User: What is the target here, and what is the starting binder? I have these two sequences.
Target: MRGVIFTELFELIEDKFGFEMLDDIIVAAALPNDGAYAATGSYPFPELLSIVQQLHLHTQLPIETLLEVFGEYLFSRLLAHHPQFGDTDQLLDFLENVETYIHIEVKKLYPDAELPQFKIVSKDAQRFTFYYVCSKQLHHLAKGLITGASKHFHEPVEIAMTPQEDKSVLFVVTLA
Starting nanobody: EVQLVESGGGLVQAGGSLRLSCVASGIVTEPGFQAWYRQPPGNERDWVATILDDFTQSADSVKGRFTVSRDNAKNTLYLQMNSLEPEDTATYYCWDPKRRIWGQGTLVTVSS

Structure prediction before any mutation:
Amino acid sequence: MRGVIFTELFELIEDKFGFEMLDDIIVAAALPNDGAYAATGSYPFPELLSIVQQLHLHTQLPIETLLEVFGEYLFSRLLAHHPQFGDTDQLLDFLENVETYIHIEVKKLYPDAELPQFKIVSKDAQRFTFYYVCSKQLHHLAKGLITGASKHFHEPVEIAMTPQEDKSVLFVVTLA
Amino acid sequence: EVQLVESGGGLVQAGGSLRLSCVASGIVTEPGFQAWYRQPPGNERDWVATILDDFTQSADSVKGRFTVSRDNAKNTLYLQMNSLEPEDTATYYCWDPKRRIWGQGTLVTVSS
Repeated sequence: MRGVIFTELFELIEDKFGFEMLDDIIVAAALPNDGAYAATGSYPFPELLSIVQQLHLHTQLPIETLLEVFGEYLFSRLLAHHPQFGDTDQLLDFLENVETYIHIEVKKLYPDAELPQFKIVSKDAQRFTFYYVCSKQLHHLAKGLITGASKHFHEPVEIAMTPQEDKSVLFVVTLA
Repeated sequence: EVQLVESGGGLVQAGGSLRLSCVASGIVTEPGFQAWYRQPPGNERDWVATILDDFTQSADSVKGRFTVSRDNAKNTLYLQMNSLEPEDTATYYCWDPKRRIWGQGTLVTVSS
């Protein structure tokens, strides 16, 4: 897991919950590095889960909700640092390009990035359907990222997620 | 300095309703996460409800009866309490960890 994901999560926690909450969570998560993440570093994925779990315990917000909030925040930060990813005119075209373009460009910038696979089922003018394939089961984070994109394009959506027996998640994104 | 002031508490019969308010005053930044807690007589503070952006969550003991909401233009957090039970008797506190403050509390007494 790239260190920038951890530093962005810490910035979100400070912005939404305050510095004292962030400090309490770092202590409670008992992180090996005491929360000293470098954006260019690489760190174990379970450390991210520990931070999110402690935030859940301190706030009573569901882990799924916290991941969705974080995904929305990450989209705005991705676009601020890489505005070329927003060059597409429409949301569903952007989502279609994630596998064929955006992931390739992210890999060029961050060679060690671990990216989910989108297996496209169908797309039309109102709906985009795909399977989300990720060993880390971060589909609520993916929903948050799509919500952030929806707001960027000013195209409200309804997002349905249906877990599959093979651990993939079927996404149906419908323009409202 | 920011202060939180709860109001709207009082004596109510079981089955009744109350609306609590928590008003932020002083130098006010954008609110983030906020919550309601309550402290029954002789007991620890218990979580009641939480709000972050458009998301809300309530404790199982009050689910369906209590609703948290917020009016950012008035810097006010609300707790609508319906179908009150004697077990809801407590001092109710608002909590704002981003602003690093608790309110002073408002007493709710529910008689049978």

Advisor: The target is a heme NO-binding domain-containing protein from Campylobacterales, and the sequence may be one domain of it. Such domains are known for sensing nitric oxide through a bound heme. The binder is a nanobody, numbered sequentially along the chain shown. Both the structures and the effects on binding discussed here are computed, not measured.

User: Where on the target does it sit?

Advisor: On two neighbouring stretches. One runs through the target's Asp15, Lys16, Phe17, Gly18 and Met21; the other runs from Thr59 to Val69, including Leu61 and Pro62. It is a greasy patch with polar and charged residues around it. The starting nanobody is the current lead.

User: Is binding to the target predicted to be preserved, improved or reduced following Leu52Ile + Gln57Ile?

Advisor: Both residues are in CDR2. The binder's Leu52 packs against the target's Lys16, Phe17, Leu61 and Val69, and Gln57 rests on Pro62. Predicted: reduced, by a wide margin, so the lead stays. The model finds no trustworthy placement for the variant, so there are no new contacts to read. Both replacements are hydrophobic, and the pair doesn't show which one matters.

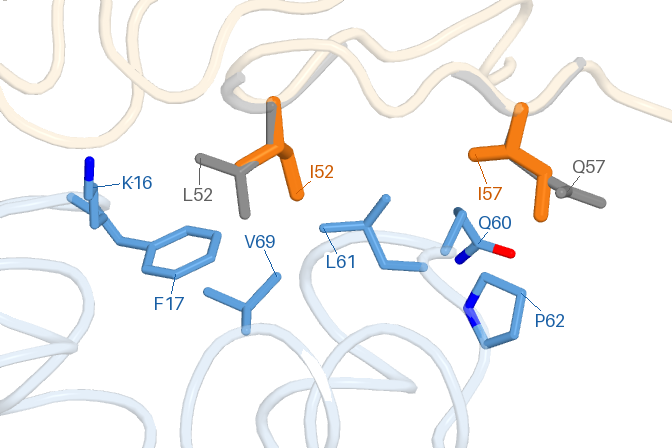
Leu52Ile + Gln57Ile laid onto the earlier pose, with old side chains in gray, new ones in orange and target residues, including Phe17, Leu61 and Pro62, in blue. Here and below, any dashes link polar atoms that lie close in one sampled model; the text goes by what most predictions agree on, which may be fewer bonds.

User: Does Phe33Leu favour predicted binding or disfavour it?

Advisor: Phe33, in CDR1, packs on the target's Phe17, Thr59 and Leu61, and its backbone hydrogen-bonds with the backbone of Lys16. The mutation is predicted to disfavour binding strongly, and the lead is unchanged. No dependable interface is modelled for Leu33. Leucine is still hydrophobic, so the contacts don't explain so large a drop.

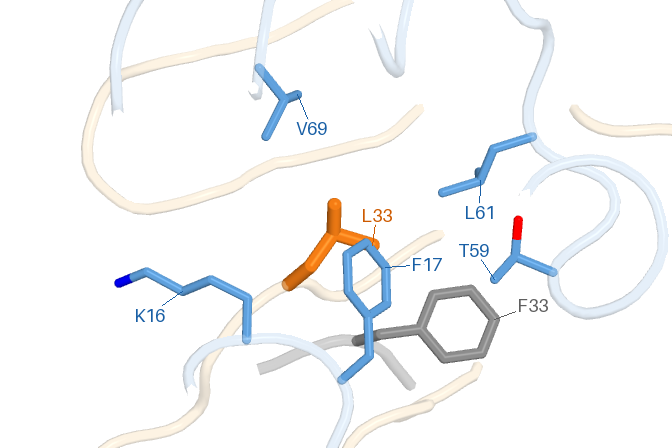
Phe33Leu beside the target's Lys16, Phe17, Thr59 and Leu61.

User: Is binding to the target predicted to be enhanced by the Leu52Arg + Arg100Val variant?

Advisor: Leu52 has the greasy contacts described above, while Arg100, in CDR3, only grazes the target's Glu20. No, binding is predicted to be greatly diminished, and the lead stands. The model can't place this variant reliably. Arg52 would put a positive charge near the target's Lys16, which may hurt, but Arg100 changes too, so the blame can't be assigned.

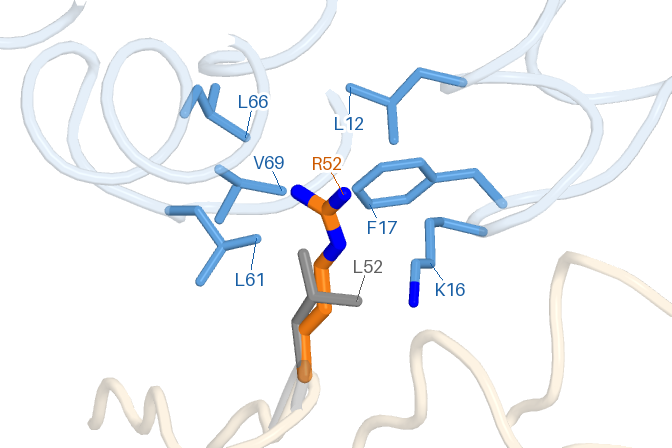
Leu52Arg laid onto the earlier pose, near the target's Lys16, Phe17, Leu61 and Val69.

User: True or false: the Asp53Pro + Gln57Glu variant is predicted to bind the target less tightly than the current lead does.

Advisor: In CDR2, Asp53 forms a salt bridge with the target's Lys16, and Gln57 packs on Pro62. True; it is predicted to bind far less tightly and is not carried forward. No convincing pose emerges. Proline has no charge to offer Lys16, a plausible part of the loss, though the effect of Glu57 isn't separated out.

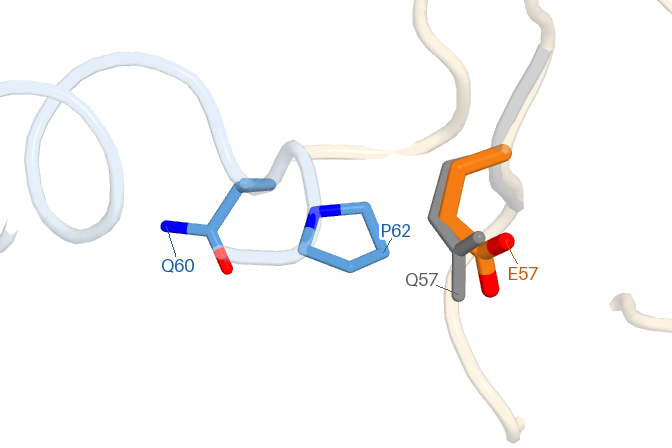
Gln57Glu laid onto the earlier pose, near the target's Gln60 and Pro62.

User: How does Phe33His affect this binder compared with the current lead?

Advisor: This is the same CDR1 position, facing the target's Phe17, Thr59 and Leu61. The variant is predicted to underperform the lead by a lot, so the lead remains. Again the modelled complex is too uncertain to interpret. Histidine is more polar than phenylalanine, which probably suits the target's Phe17 and Leu61 less well.

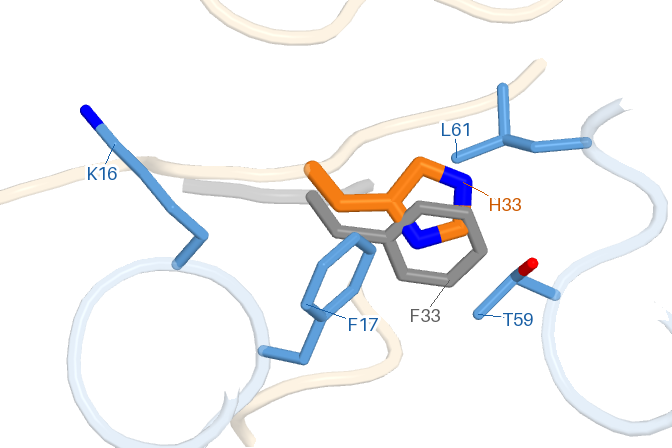
Phe33His beside the target's Lys16, Phe17, Thr59 and Leu61.

User: Is predicted binding preserved, improved or reduced following Leu52Trp?

Advisor: Leu52 sits among the target's Lys16, Phe17, Leu61 and Val69. Predicted: reduced, and heavily; the lead is kept. The model doesn't settle on a credible arrangement. Tryptophan is hydrophobic but much larger than leucine, so a likely reason is lack of room.

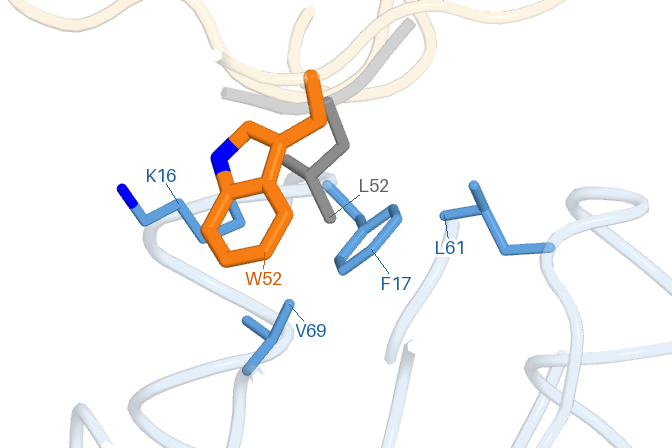
Leu52Trp laid onto the earlier pose, among the target's Lys16, Phe17, Leu61 and Val69.

User: Does Phe55Arg favour predicted binding or disfavour it?

Advisor: Phe55, in CDR2, packs on the target's Thr65 and Val69. The mutation is predicted to favour binding, and this variant becomes the current lead. Arg55 packs on the target's Glu68 and Val69 and forms salt bridges with Glu68 and Glu72. Those opposite charges probably outweigh the loss, in this model, of the salt bridge between the binder's Asp53 and the target's Lys16.

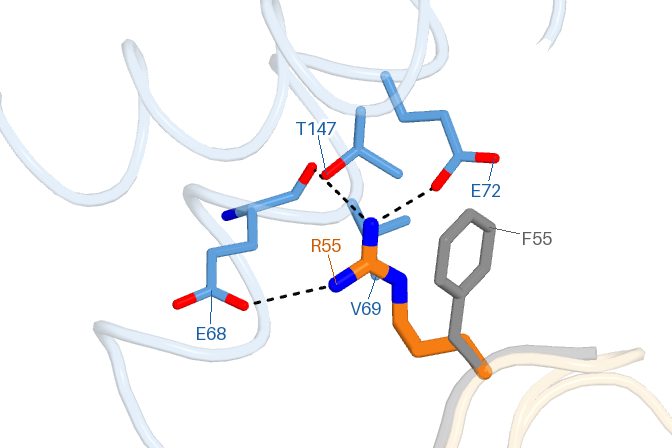
Phe55Arg near the target's Glu68, Val69 and Glu72, with the old binder laid onto the new pose.

User: Is binding to the target predicted to be enhanced by the Arg55Gly + Lys98Trp variant?

Advisor: Arg55 holds the target's Glu68 and Glu72, and Lys98, in CDR3, packs on Phe17. No, binding is predicted to be much diminished, and the lead holds. No firm pose is found. Glycine has no side chain to pair with the two glutamates, which could contribute, but Trp98 arrives at the same time, so neither change can be singled out.

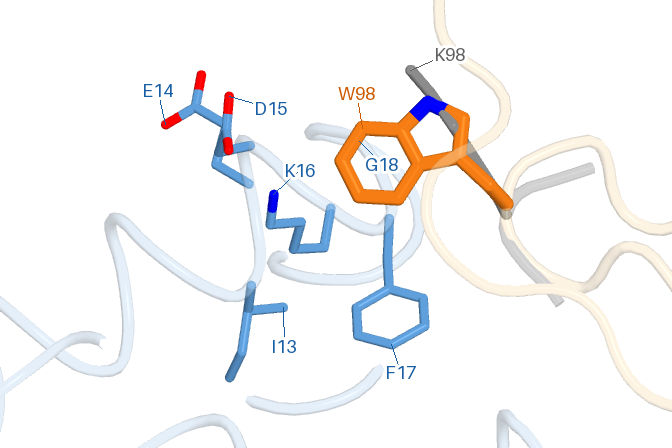
Lys98Trp laid onto the earlier pose, near the target's Asp15, Lys16, Phe17 and Gly18.

User: True or false: the Leu52Ile variant, now without a change at position 57, is predicted to bind the target less tightly than the current lead does.

Advisor: In the current lead, Leu52 packs on the target's Lys16 and Val69. False; binding is predicted to be roughly equal, and the lead is retained. Ile52 packs on the target's Thr65 and Val69, while the binder's Asp53 regains its salt bridge with Lys16 and Trp95 packs on Gln60. Against that, the binder's Asp54 comes close to Glu72, a like charge. Similar size and greasiness probably make the two side chains interchangeable here.

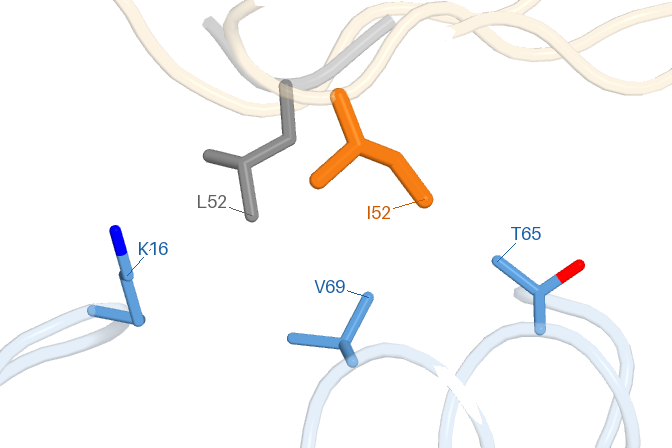
Leu52Ile near the target's Lys16, Thr65 and Val69.

User: How does Thr50Ser + Pro97Arg affect this binder compared with the current lead?

Advisor: Thr50, in CDR2, packs on the target's Leu61; Pro97, in CDR3, packs on Phe17, Thr59 and Leu61. The variant is predicted to underperform the lead by a wide margin, and the lead stays. With no reliable model of the new interface, the contacts give no explanation, and the two mutations can't be told apart.

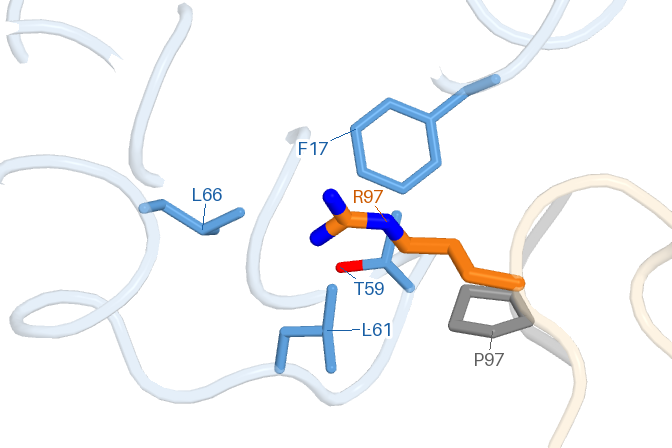
Pro97Arg laid onto the earlier pose, near the target's Phe17, Thr59 and Leu61.

User: Is predicted binding preserved, improved or reduced following Arg55Phe + Lys98Asp?

Advisor: Arg55 pairs with the target's Glu68 and Glu72, and Lys98 packs on Phe17. Predicted: reduced, by a large amount; the lead is unchanged. The variant's placement is too doubtful to read. Phe55 gives up the charge pairing and Asp98 adds a negative charge near the target's Asp15. Either could matter, and the pair doesn't say which.

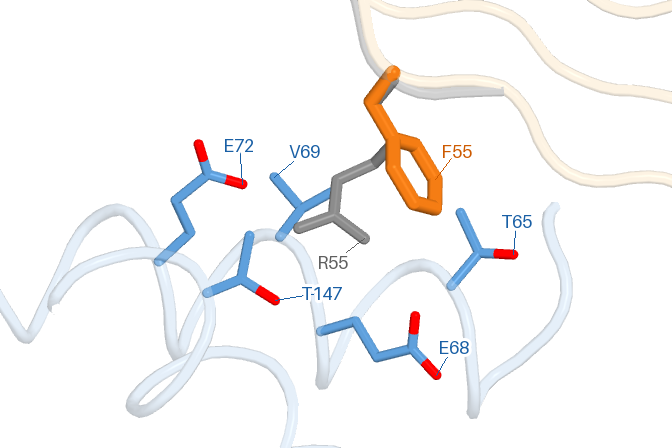
Arg55Phe laid onto the earlier pose, near the target's Glu68, Val69 and Glu72.

User: Does Pro97Glu favour predicted binding or disfavour it?

Advisor: Pro97 packs on the target's Phe17, Thr59 and Leu61. The mutation is predicted to favour binding, and the variant becomes the current lead. The whole pose shifts: Glu97 packs on the target's Phe17 and Met21, the backbone bond between the binder's Phe33 and Lys16 returns, and Tyr37 lets go of Gln60 as Trp47 takes it up. No charged partner appears for Glu97, so the gain may come from the rearrangement instead.

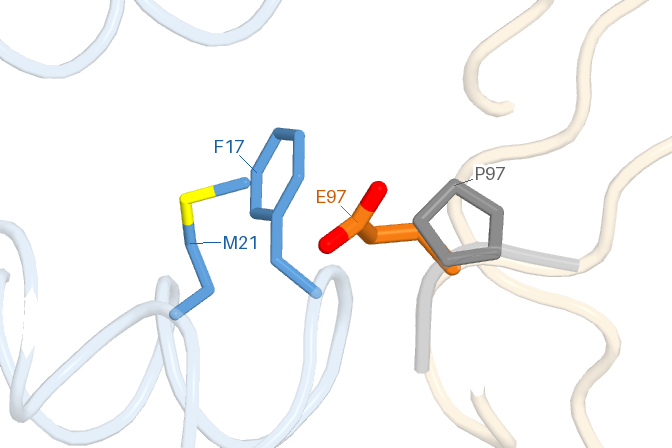
Pro97Glu near the target's Phe17 and Met21, with the old binder laid onto the new pose.

User: Is binding to the target predicted to be enhanced by the Asp53Gln + Arg100Trp variant?

Advisor: Asp53 has its salt bridge with the target's Lys16, and Arg100 now has salt bridges with Glu20 and Asp24. No, binding is predicted to be greatly diminished, and the lead stays. The model offers no dependable pose. Both replacements are uncharged, so lost charge pairing is a reasonable inference, without a way to divide the loss between them.

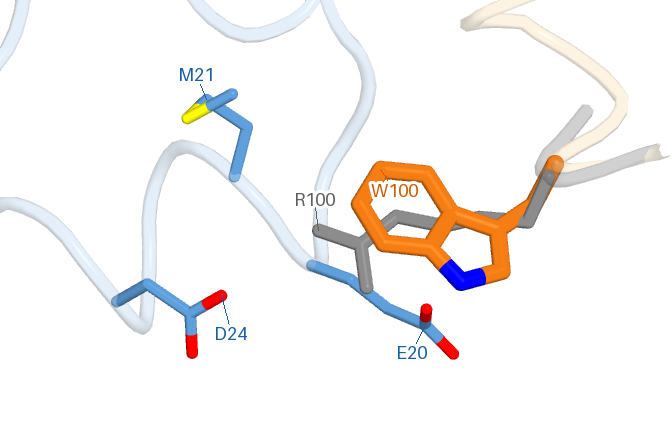
Arg100Trp laid onto the earlier pose, near the target's Glu20, Met21 and Asp24.

User: True or false: the Phe33Val + Arg99Asn variant is predicted to bind the target less tightly than the current lead does.

Advisor: Phe33 packs on the target's Phe17, Thr59 and Leu61 and keeps its backbone bond with Lys16; Arg99, in CDR3, has no steady contact. False; it is predicted to bind more tightly, and it becomes the current lead. Val33 keeps the backbone bond and the packing on Phe17, while the binder's Thr50 now packs on Leu61. Asn99 also lacks a steady contact. The contacts don't clearly explain the gain, and neither mutation can claim it alone.

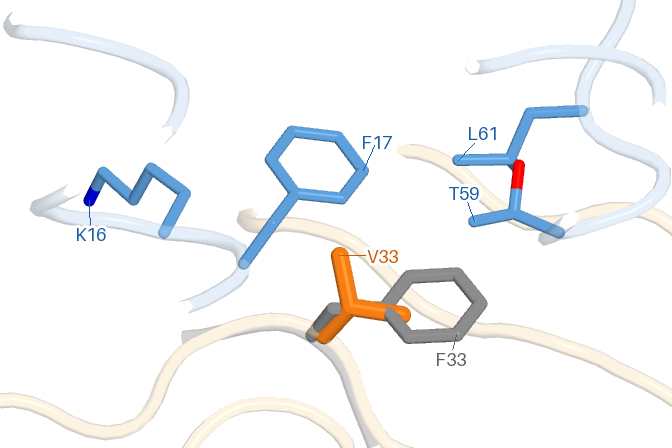
Phe33Val near the target's Lys16, Phe17, Thr59 and Leu61.

User: How does Asp54Glu affect this binder compared with the current lead?

Advisor: Asp54, in CDR2, lies close to the target's Glu72, negative beside negative. The variant is predicted to match the lead, which is kept. Glu54 stays near Glu72 but gains a salt bridge with the target's Lys151. The favourable and unfavourable charges may roughly cancel.

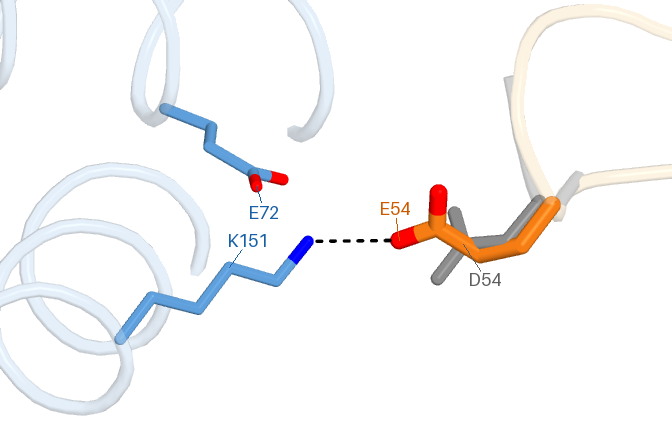
Asp54Glu near the target's Glu72 and Lys151.

User: Is predicted binding preserved, improved or reduced following Thr50Asn?

Advisor: Thr50's side chain hydrogen-bonds to the backbone of the target's Thr59, and the residue packs on Leu61. Predicted: reduced, so the lead stays. Yet Asn50 keeps both contacts, the binder's Gln57 gains a hydrogen bond to Thr65, and Asp54 moves away from Glu72. The contacts don't account for the loss.

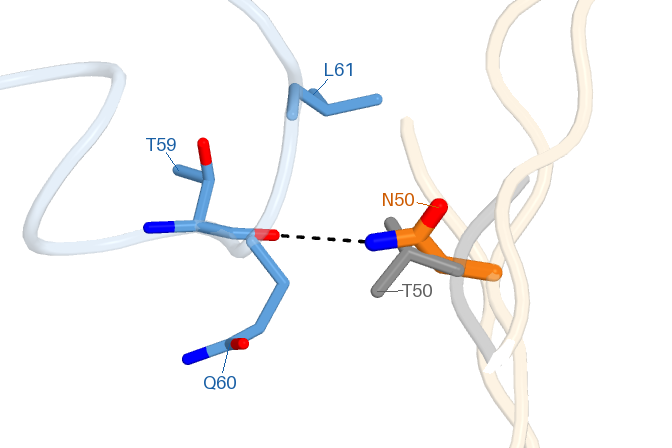
Thr50Asn near the target's Thr59, Gln60 and Leu61.

User: Does Gly32Asp favour predicted binding or disfavour it?

Advisor: Gly32, in CDR1, just brushes the target's Lys16. The mutation is predicted to disfavour binding, and the lead is kept. Asp32 makes only glancing contact with the target's Asp15 and Lys16, and the binder's Lys98 no longer packs on Asp15. A second negative charge beside Asp15 is a plausible cause.

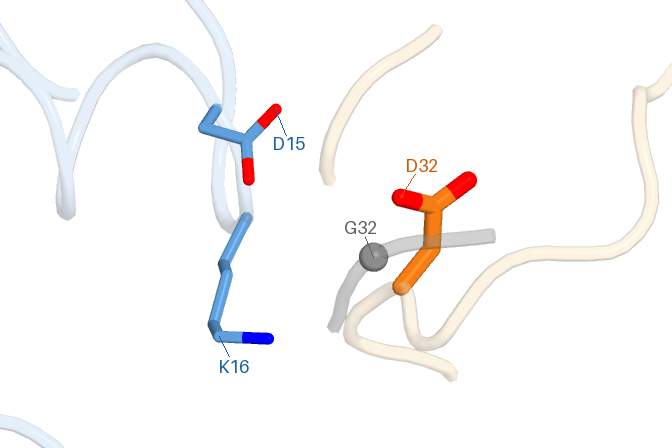
Gly32Asp near the target's Asp15 and Lys16.

User: Is binding to the target predicted to be enhanced by the Glu97Pro variant?

Advisor: Glu97 packs on the target's Phe17 and Met21. No, binding is predicted to be diminished, and the lead stays. Pro97 keeps Met21 but loses Phe17, and the binder's Arg100 loses its salt bridge with Asp24. Those losses probably explain the result.

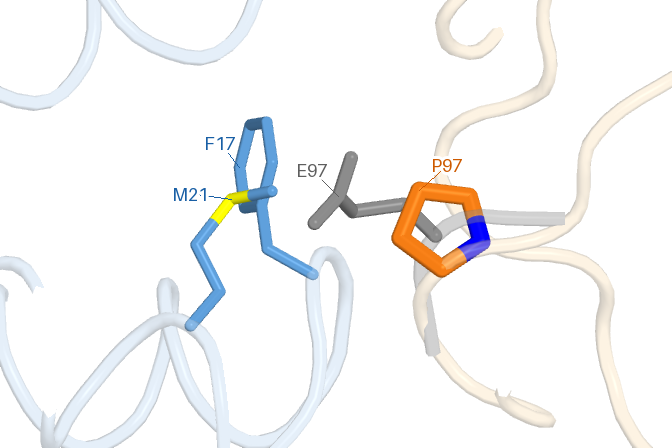
Glu97Pro near the target's Phe17 and Met21.

User: So which design stands best overall?

Advisor: The one carrying Phe33Val, Phe55Arg, Pro97Glu and Arg99Asn, predicted to bind far better than the start. Whether it really binds is unknown.
Best design: EVQLVESGGGLVQAGGSLRLSCVASGIVTEPGVQAWYRQPPGNERDWVATILDDRTQSADSVKGRFTVSRDNAKNTLYLQMNSLEPEDTATYYCWDEKNRIWGQGTLVTVSS

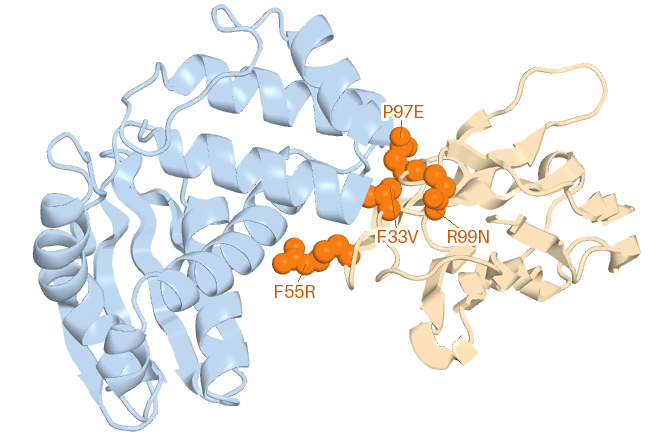
The whole final complex, target in pale blue and binder in pale orange, with the side chains that differ from the start as orange spheres.

User: What does this target want from a binder?

Advisor: The predictions favour a greasy centre with charges matched around it. At position 52, a mid-sized hydrophobic residue suits the target's Phe17, Leu61 and Val69: leucine and isoleucine look equivalent, while tryptophan is strongly disfavoured. At 55, arginine facing Glu68 is favoured over phenylalanine. At 97, glutamate is favoured over proline, a preference seen in both directions, though its chemistry is less clear.

Keep threonine at 50, since asparagine is predicted to be worse. At 33, valine appears in the best design, but it came with Asn99, so its own share is unknown; leucine and histidine fared badly in the starting background. At 54, aspartate and glutamate look equal.

Asp53 opposite the target's Lys16, Arg100 opposite Asp24, and Lys98 by Asp15 and Phe17 all make sensible contacts and are worth keeping, but they were only ever changed alongside other residues, so their individual weight is unproven. Avoid adding negative charge beside the target's Asp15, as at position 32, and be wary of giving up a charge that already has an opposite partner.